The starting design was a 67-residue minibinder that lay against RlpA, an endolytic peptidoglycan transglycosylase from Pseudomonadota, mainly through its N-terminal loop and first helix. All structures and binding effects here are computed estimates that only experiments could confirm.

Target: MSLTKRRLSLASLALLAACSSAPVRQGGGYYLDDGPGANPPPNLERTPDAVPTLEPIKASTARPYTVMGRTYVPLTQPGGYRARGTASWYGRRYHGQPTSSGERYDMYAMTAAHTTLPIPSYAKVTNVSNGKTVVVRINDRGPFRGDRLIDLSYVAAYKLNMLGPGSALVEVESILPGAPVSSPVITARADPQPEPLPAADPPVSAEVGGVYVQLGAFSQRANADSFLTRMRTELAWLAESLNVEAHNGLYRVRAGPYADRAQAGEVAQRIEQALDLKPALTAH

Starting binder: QRLPRLSGHQREVLYELFLEEYKEENPNETDPEKAFREFKEQFGEDPDVSEEELRKEFEPVFREFYQ

Computed backbone of the complex, before any changes:
């Protein structure tokens, strides 16, 4: 019954398997059947870029959420975001299937997935190696692989000339419709390297117990610190109990420890009532 | 906490990430059902996709991952 506890601490081990006989992922897709559809439209290179418009953000996609123990805080407005990271792309297997927005993935439409950009919103994506640039509509969440910044539609990856390599270093810039295009080089990035984790947690001595109320967990300390600041402001009654702690490879924003699950549960319920955020109860 | 709806693409990315950890502890696993059951224990239920649909979706991912 304890096997599940070990799953959350192993993000770094994926890199060790990269040199083995692990499955080969070809191109920018994640699967062997990735590639063009059976009947691609002619002239894919002439597919119009997405046209930025200011659209109402879909509320169901705007709340903080946690996937595989990592917390993502969606942006509430378009614009003001610029980051570098690795892009990949969707294969044809998912053509016609729903995205996070409820829109269907059309491999021949200029769309993308991003973990925090508003849905819907628009982004300029530049392939750093060749300078090619496209505009995509963000209509999906993901990718949920920490080494990837954005997943592009097939045709967007085609126009960036990244199908052959399978991935590319890109710069992603959120578009505020009606604002001037162009930004000087901005040093903010999604993250070129995760901050090294603190030393592995020592064997915890039996004298430390209690239950924590975890509000979020982040791979980067800066994101945890920003979330902590926001939580202390929004939950002033809890502010002195909130801290960032490095544990099992993540920076966790938590309140506690509390003597037992009943006390922690009361705090968690107050947090949920005050915010649309359901915290987790954890033993460490 | 309510997750946003995940696309099938992003569900498979998550399953591959799970399998990276799972294979480390189970390098000779040959039964996709065992891996699937452990994934389900970690993630629980997806409100928009039945367990049967997920099983069908993930079985070929397992086979490719373990080849």
């Amino acid at each position: 019954m304890s096997l599940t506890k070990r799953r959350l601490s192993l993000a770094s081990l994926a890199l060790l398997a990269a040199c083995s006989s692990a499955p080969v992922r070809q191109g920018g897709g994640y699967y062997l059947d990735d590639g063009p559809g059976a009947n691609p439209p002619p002239n894919l290179e002439r597919t119009p870029d997405a046209v930025p418009t200011l659209e109402p953000i879909k509320a169901s996609t705007a709340r903080p959420y946690t996937v595989m123990g990592r917390t993502y805080v969606p942006l509430t407005q378009p614009g003001g975001y610029r980051a570098r990271g690795t892009a990949s792309w969707y294969g044809r297997r998912y053509h016609g299937q729903p995205t996070s927005s409820g829109e269907r993935y059309d491999m021949y439409a200029m769309t993308a997935a991003h973990t925090t950009l508003p849905i819907p919103s628009y982004a300029k994506v530049t392939n750093v190696s060749n300078g090619k640039t496209v505009v995509v509509r963000i209509n999906d969440r993901g990718p949920f692989r920490g080494d990837r910044l954005i997943d592009l539609s097939y045709v967007a990856a085609y126009k960036l000339n990244m199908l052959g390599p399978g991935s590319a270093l890109v710069e992603v810039e959120s578009i505020l419709p009606g604002a001037p295009v162009s930004s000087p080089v901005i040093t903010a990035r999604a993250d070129p390297q995760p901050e090294p984790l603190p030393a592995a947690d020592p064997p915890v001595s039996a004298e430390v117990g209690g239950v924590y109320v975890q509000l979020g967990a982040f791979s980067q300390r800066a994101n945890a610190d920003s979330f902590l600041t926001r939580m202390r402001t929004e939950l002033a009654w809890l502010a002195e109990s909130l801290n960032v702690e490095a544990h099992n490879g993540l920076y966790r924003v938590r309140a506690g420890p509390y003597a037992d699950r009943a006390q922690a549960g009361e705090v968690a319920q107050r947090i949920e009532q005050a915010l649309d955020l359901k915290p987790a109860l954890t033993a460490h | 906490q309510r997750l946003p709806r995940l696309s099938g693409h992003q569900r498979e990315v998550l399953y591959e990430l799970f399998l990276e950890e799972y294979k480390e502890e189970n390098p000779n696993e040959t039964d996709p059902e065992k891996a699937f059951r452990e994934f389900k224990e970690q993630f629980g239920e997806d409100p928009d996709v039945s367990e049967e649909e997920l099983r069908k979706e993930f079985e070929p991912v397992f086979r490719e991952f373990y080849q």

In the binder's loop, Pro4 rested on target Tyr65 and Arg141, and Leu6 on Phe144. From helix 1, His9 and Gln10 hydrogen-bonded to target Asp151, Leu14 sat against Val67, Met68 and Phe144, and Glu12, Glu16 and Glu20 paired with target arginines. Each candidate was built from the best design so far, which I call the reference, and compared with it.

Following Q10R, in helix 1, the binder was predicted to bind less tightly. Gln10 had fitted against target Arg141, Gly142 and Phe144 while bonding to Asp151. Arginine might seem a natural partner for that aspartate, but this complex could not be modelled reliably, so its contacts offered no explanation. The starting design remained the reference.

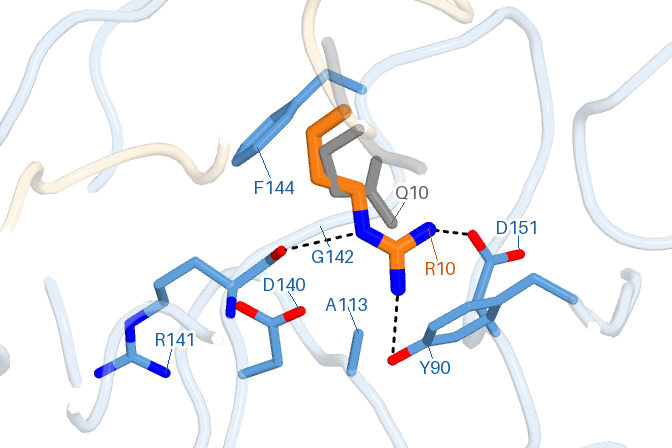
Q10R near target Arg141, Phe144 and Asp151, with the old side chain in gray, the new one in orange and target residues in blue. Throughout, dashed lines are the polar contacts of just the one model drawn; the text goes by what most predictions agree on, which may be fewer bonds.

For E24M, farther along helix 1, the computed effect on binding was neutral. Glu24 had only grazed target Leu13, and methionine found no lasting partner, although the binder shifted. There was probably little to gain or lose here, and the mutation was not kept.

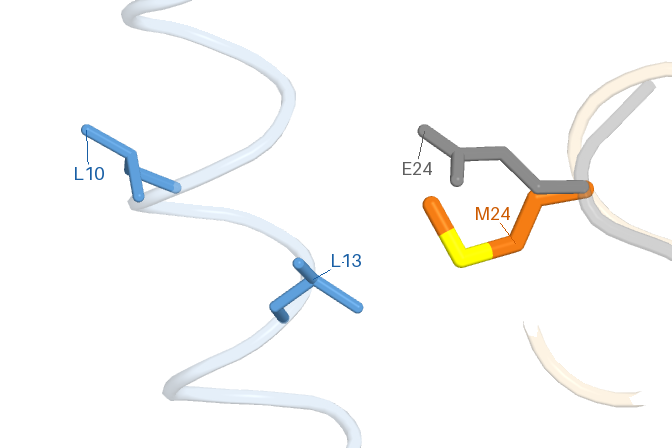
E24M with target Leu10 and Leu13.

The predicted grip of the candidate combining H9Q, V13E and F65V tightened. Gln9 kept the histidine's contacts with target Tyr90, Tyr94 and Asp151 and added hydrogen bonds to the backbone of Trp89 and Gly91. Position 13, previously bonded through its backbone to target Tyr31, now lay along Pro143, Phe144 and Arg145. Its carboxylate accepted hydrogen bonds from the Phe144 and Arg145 backbone and paired with Arg148, though it also came near the negative Asp151. In helix 3, Val65 lost the phenylalanine's faint touch on target Pro23.

The binder resettled, bringing Glu16 to target Arg145 and Leu17 onto Met68 and Phe144, while Leu14 left Val67 and Phe144. The new bonds to the target's backbone plausibly helped, but no mutation was tested alone. All three went into the new reference.

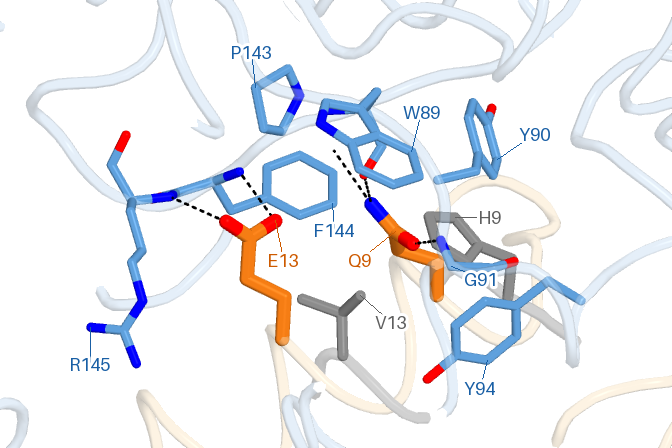
H9Q and V13E with target Trp89, Gly91, Tyr94, Phe144 and Arg145.

With Q9E and F18M, both in helix 1, the binder was expected to hold less tightly. Glu9 stayed on the target tyrosines but lost the glutamine's hydrogen bonds and put a negative charge beside Asp151. Met18 leaned on target Met68 more than Phe18 had, yet binder Leu14 and Phe43 came off that residue as the pose moved. Trading an amide donor for a repelled carboxylate was the likelier problem, though the pair was not separated. Neither was kept.

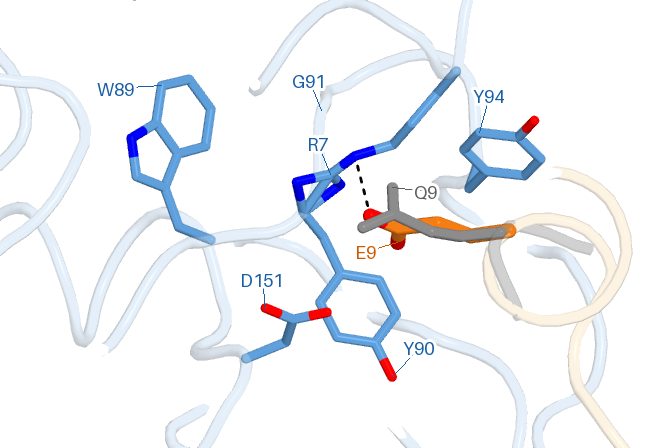
Q9E with target Tyr90, Gly91, Tyr94 and Asp151.

Q10R came up again, now on the triple mutant, and its predicted effect was favorable. Where Gln10 had touched target Arg141 and hydrogen-bonded to Asp151, Arg10 stretched along Arg141, Pro143 and Phe144 and formed a salt bridge with Asp151. Binder Glu13 no longer sat close to that aspartate, while Gln9 gave up its bond to Trp89. The earlier mutations had presumably seated the helix so that arginine could fit, a reminder that a substitution's value depends on its background. Arg10 joined the reference.

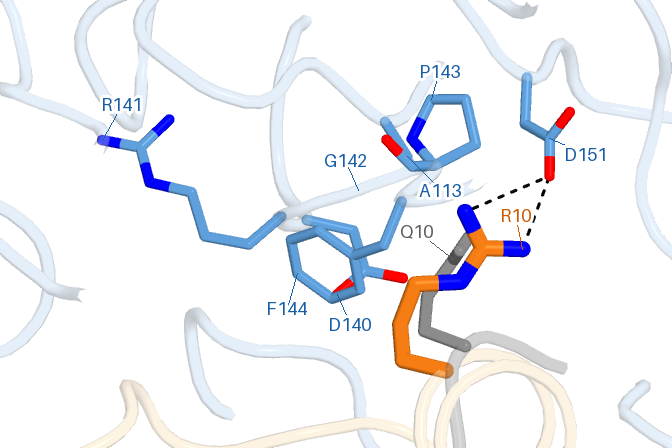
Q10R with target Arg141, Pro143, Phe144 and Asp151.

The modelled grip of the F43Q candidate tightened. This helix 2 position had simply rested on target Met68. Glutamine preserved that contact and also hydrogen-bonded to the Met68 backbone, which a phenyl ring cannot do and which may explain the gain. In the adjusted pose, binder Pro4 moved from target Arg141 to Val67, Arg10 closed in on Asp151, and Glu21 left Met68. This became the reference.

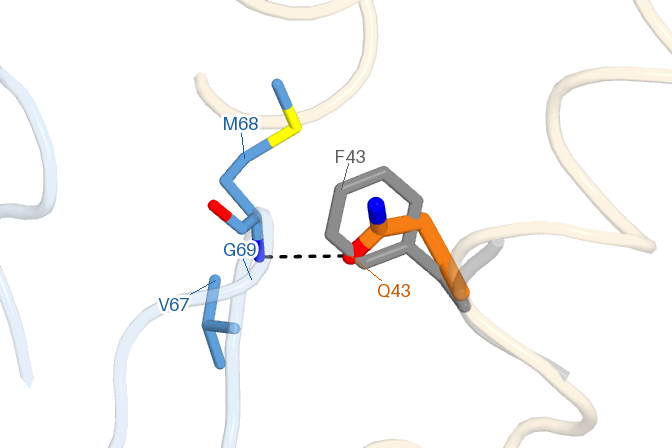
F43Q with target Val67, Met68 and Gly69, the old binder laid onto the new pose.

After R2L, R10E and E13V, the binder was predicted to bind far less tightly. No trustworthy placement emerged, so only the old contacts could be read. The mutations removed the salt bridges from Arg2 to target Glu272 and from Arg10 to Asp151, along with the Glu13 carboxylate that had held the backbone of Phe144 and Arg145. An acid facing Asp151 could have added repulsion, but the blame could not be divided. The set was dropped.

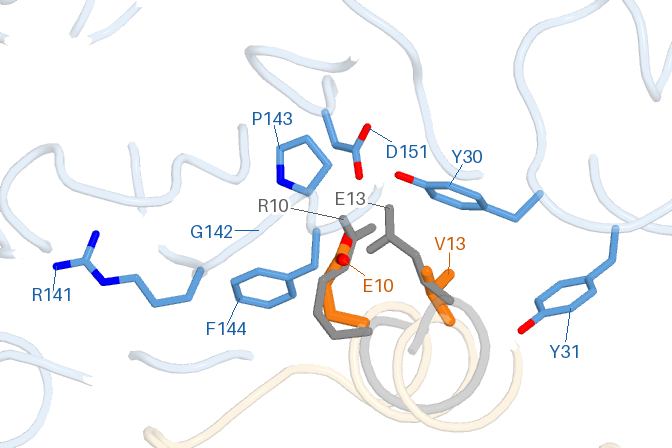
R10E and E13V with target Arg141, Pro143, Phe144 and Asp151.

For R2P, E20Y and Q43M together, the computed effect was strongly unfavorable. Pro2 lost the pairing with target Glu272 and merely brushed Asp276. Tyr20 exchanged a salt bridge to target Arg145 for contact with Ala22 and Pro23, and Met43 had no stable hold on Met68 or anything else. The binder shifted, and Gln9 lost its bond to target Gly91. Giving up so much polar anchoring probably outweighed the new packing, and the reference stood.

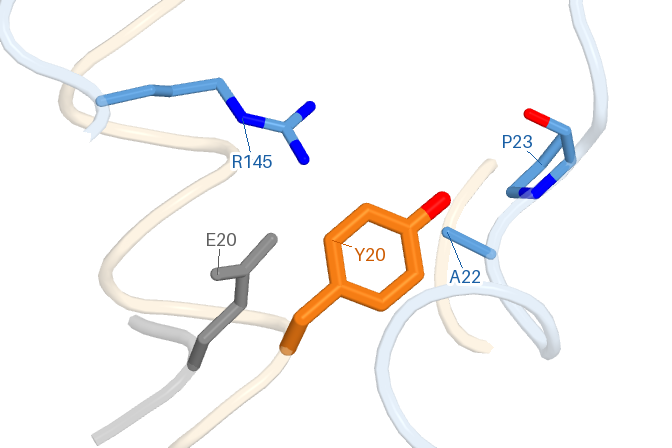
E20Y with target Ala22, Pro23 and Arg145.

The predicted grip of the candidate carrying Q9D and F18W loosened sharply. Asp9, shorter than glutamine and unable to donate a side-chain hydrogen bond, kept target Tyr94 but lost Tyr90 and the Gly91 backbone. Trp18 lay on target Met68, as Phe18 had. Meanwhile binder Arg10 gained bonds to Asp140 and the Arg141 backbone but lost its packing along Arg141, Pro143 and Phe144. This again suggested that acids suit position 9 poorly, although both were tested alongside a mutation at 18. The pair was discarded.

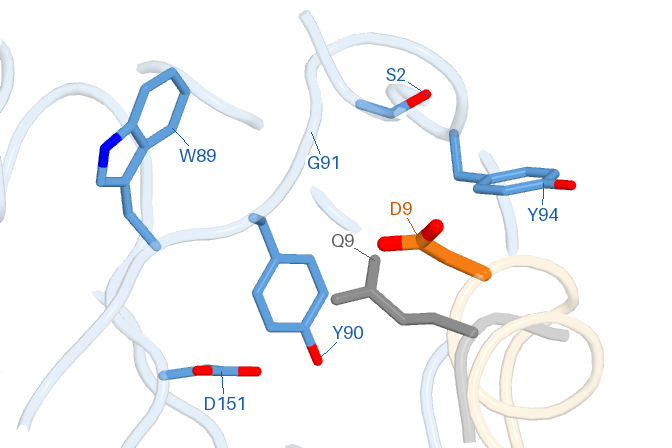
Q9D with target Tyr90, Gly91, Tyr94 and Asp151.

Following L6V, in the N-terminal loop, binding was predicted to be much weaker. Leu6 had packed against target Phe144, whereas the shorter valine only skimmed it and Ser100. As the binder moved, Leu14 reached Phe144 and Gln9 met Tyr30, but Arg10 lost Pro143 and Gln43 lost its bond to Met68. Leucine's reach apparently helped seat the wider interface, and Leu6 stayed.

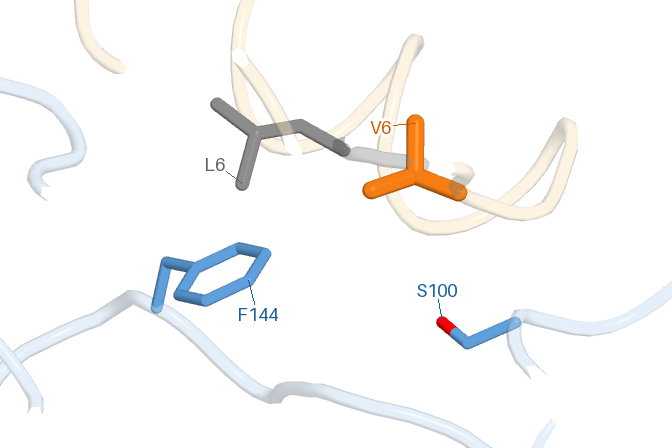
L6V with target Ser100 and Phe144.

G8A, at the start of helix 1, came out as neutral for predicted binding. Glycine had made only glancing contact with target Tyr94, Gln97 and Pro98, and the added methyl settled on Tyr94. That small contact seemed insufficient to matter, so the reference was unchanged.

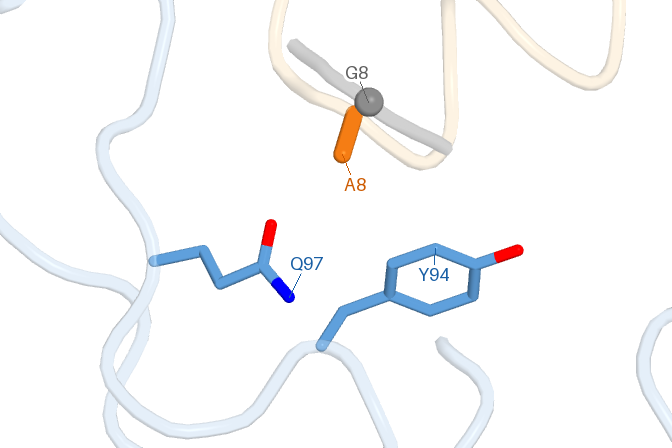
G8A with target Tyr94 and Gln97.

The R10I candidate's computed grip loosened greatly, and it could not be placed on the target with any certainty. Isoleucine is hydrophobic, but it has neither arginine's reach along target Arg141, Pro143 and Phe144 nor a charge to offer Asp151. The site probably rewarded that combination, and Arg10 was retained.

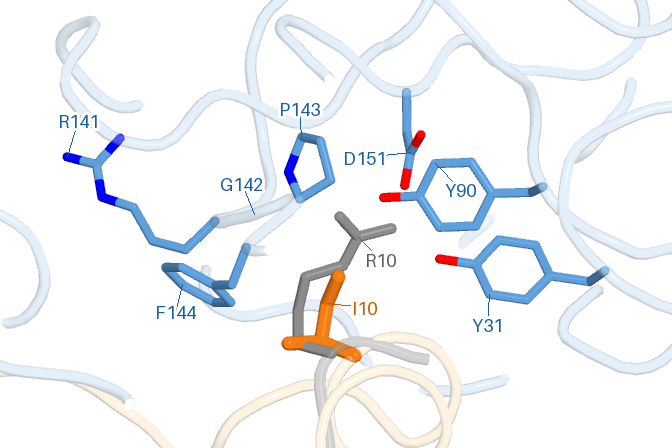
R10I with target Arg141, Pro143, Phe144 and Asp151.

With S7T, just ahead of helix 1, the binder was expected to bind far less tightly. Both serine and threonine touched target Thr99, so the local contact did not explain it. The pose changed, however: binder Pro4 slid from Val67 to Arg141, Leu14 went from Met68 to Val67, Arg10 came off Arg141, and the Gly8 backbone bonded to Gln97. Perhaps a branched side chain fitted badly where the loop enters the helix. Ser7 stayed.

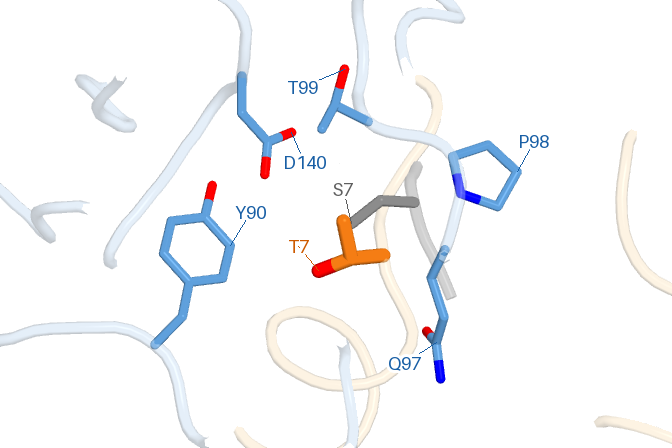
S7T with target Gln97, Thr99 and Asp140.

For the combination of P4Y, R5Q and L17E, the predicted effect was heavily unfavorable, with no dependable pose to inspect. In the reference, Pro4 had lain on target Tyr65 and Val67, Arg5 had held Ser100 through packing and a backbone bond, and Leu17 had covered Met68, Phe144 and Arg145. Losing proline's rigidity or putting a carboxylate on that largely greasy patch could each have hurt. None was carried forward.

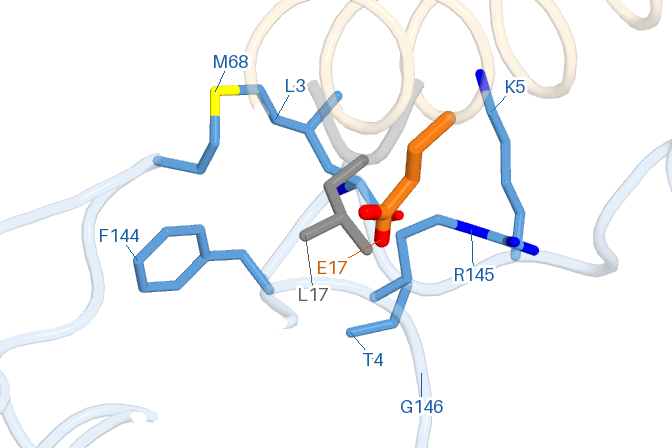
L17E with target Met68, Phe144 and Arg145.

The modelled grip of the candidate pairing G8A with L54Q tightened. Ala8 again rested on target Tyr94, which glycine had hardly reached, and binder Ser7 gained a hydrogen bond to Asp140. Position 54, in helix 3, had no persistent target contact as either leucine or glutamine. Since G8A alone had been neutral on the same reference, L54Q presumably contributed, by itself or with the alanine, but the contacts did not show how. Both were kept.

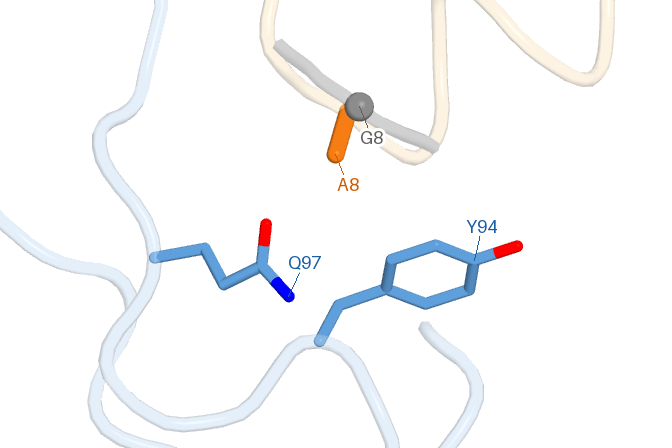
G8A beside target Tyr94 and Gln97.

That candidate was the best overall, carrying G8A, H9Q, Q10R, V13E, F43Q, L54Q and F65V. Its predicted binding was far better than the starting design's, and its interface was modelled with confidence.

Final binder: QRLPRLSAQRREELYELFLEEYKEENPNETDPEKAFREFKEQQGEDPDVSEEEQRKEFEPVFREVYQ

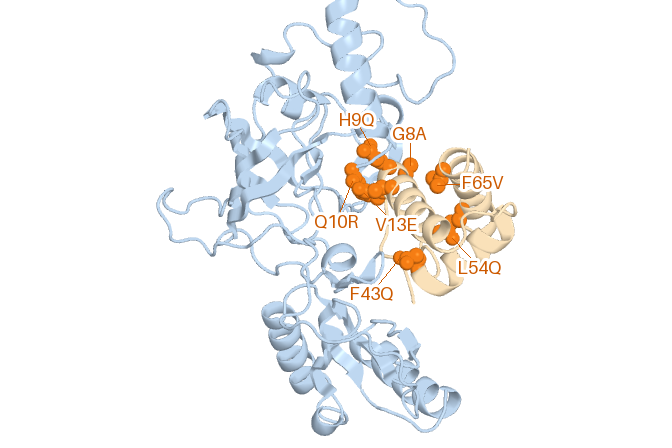
The whole final complex, with the target in pale blue, the binder in pale orange and side chains that differ from the start as orange spheres.

Taken together, the predictions favored a binder anchored on the target's Arg141 to Arg145 loop and nearby Asp151. On helix 1, that meant arginine at 10 to lie along the loop and pair with the aspartate, a benefit seen only once Gln9, Glu13 and Val65 were present. A neutral amide at 9, a carboxylate at 13 and glutamine at 43 each bonded to target backbone. Leucine at 6 and hydrophobic side chains at 14, 17 and 18 covered the target's Phe144 and Met68 patch, while glutamates at 12, 16 and 20 met Arg93 and Arg145, and binder Arg2 met Glu272 and Asp276.

The predictions also favored leaving Pro4 and Ser7 in place and tolerated alanine at 8. The clearest things to avoid were valine at 6, threonine at 7 and isoleucine at 10, each very costly on its own. Acids at 9, 10 or 17 and the loss of polar anchors at 2, 13, 20 or 43 also looked unfavorable, though that evidence came only from combined mutations.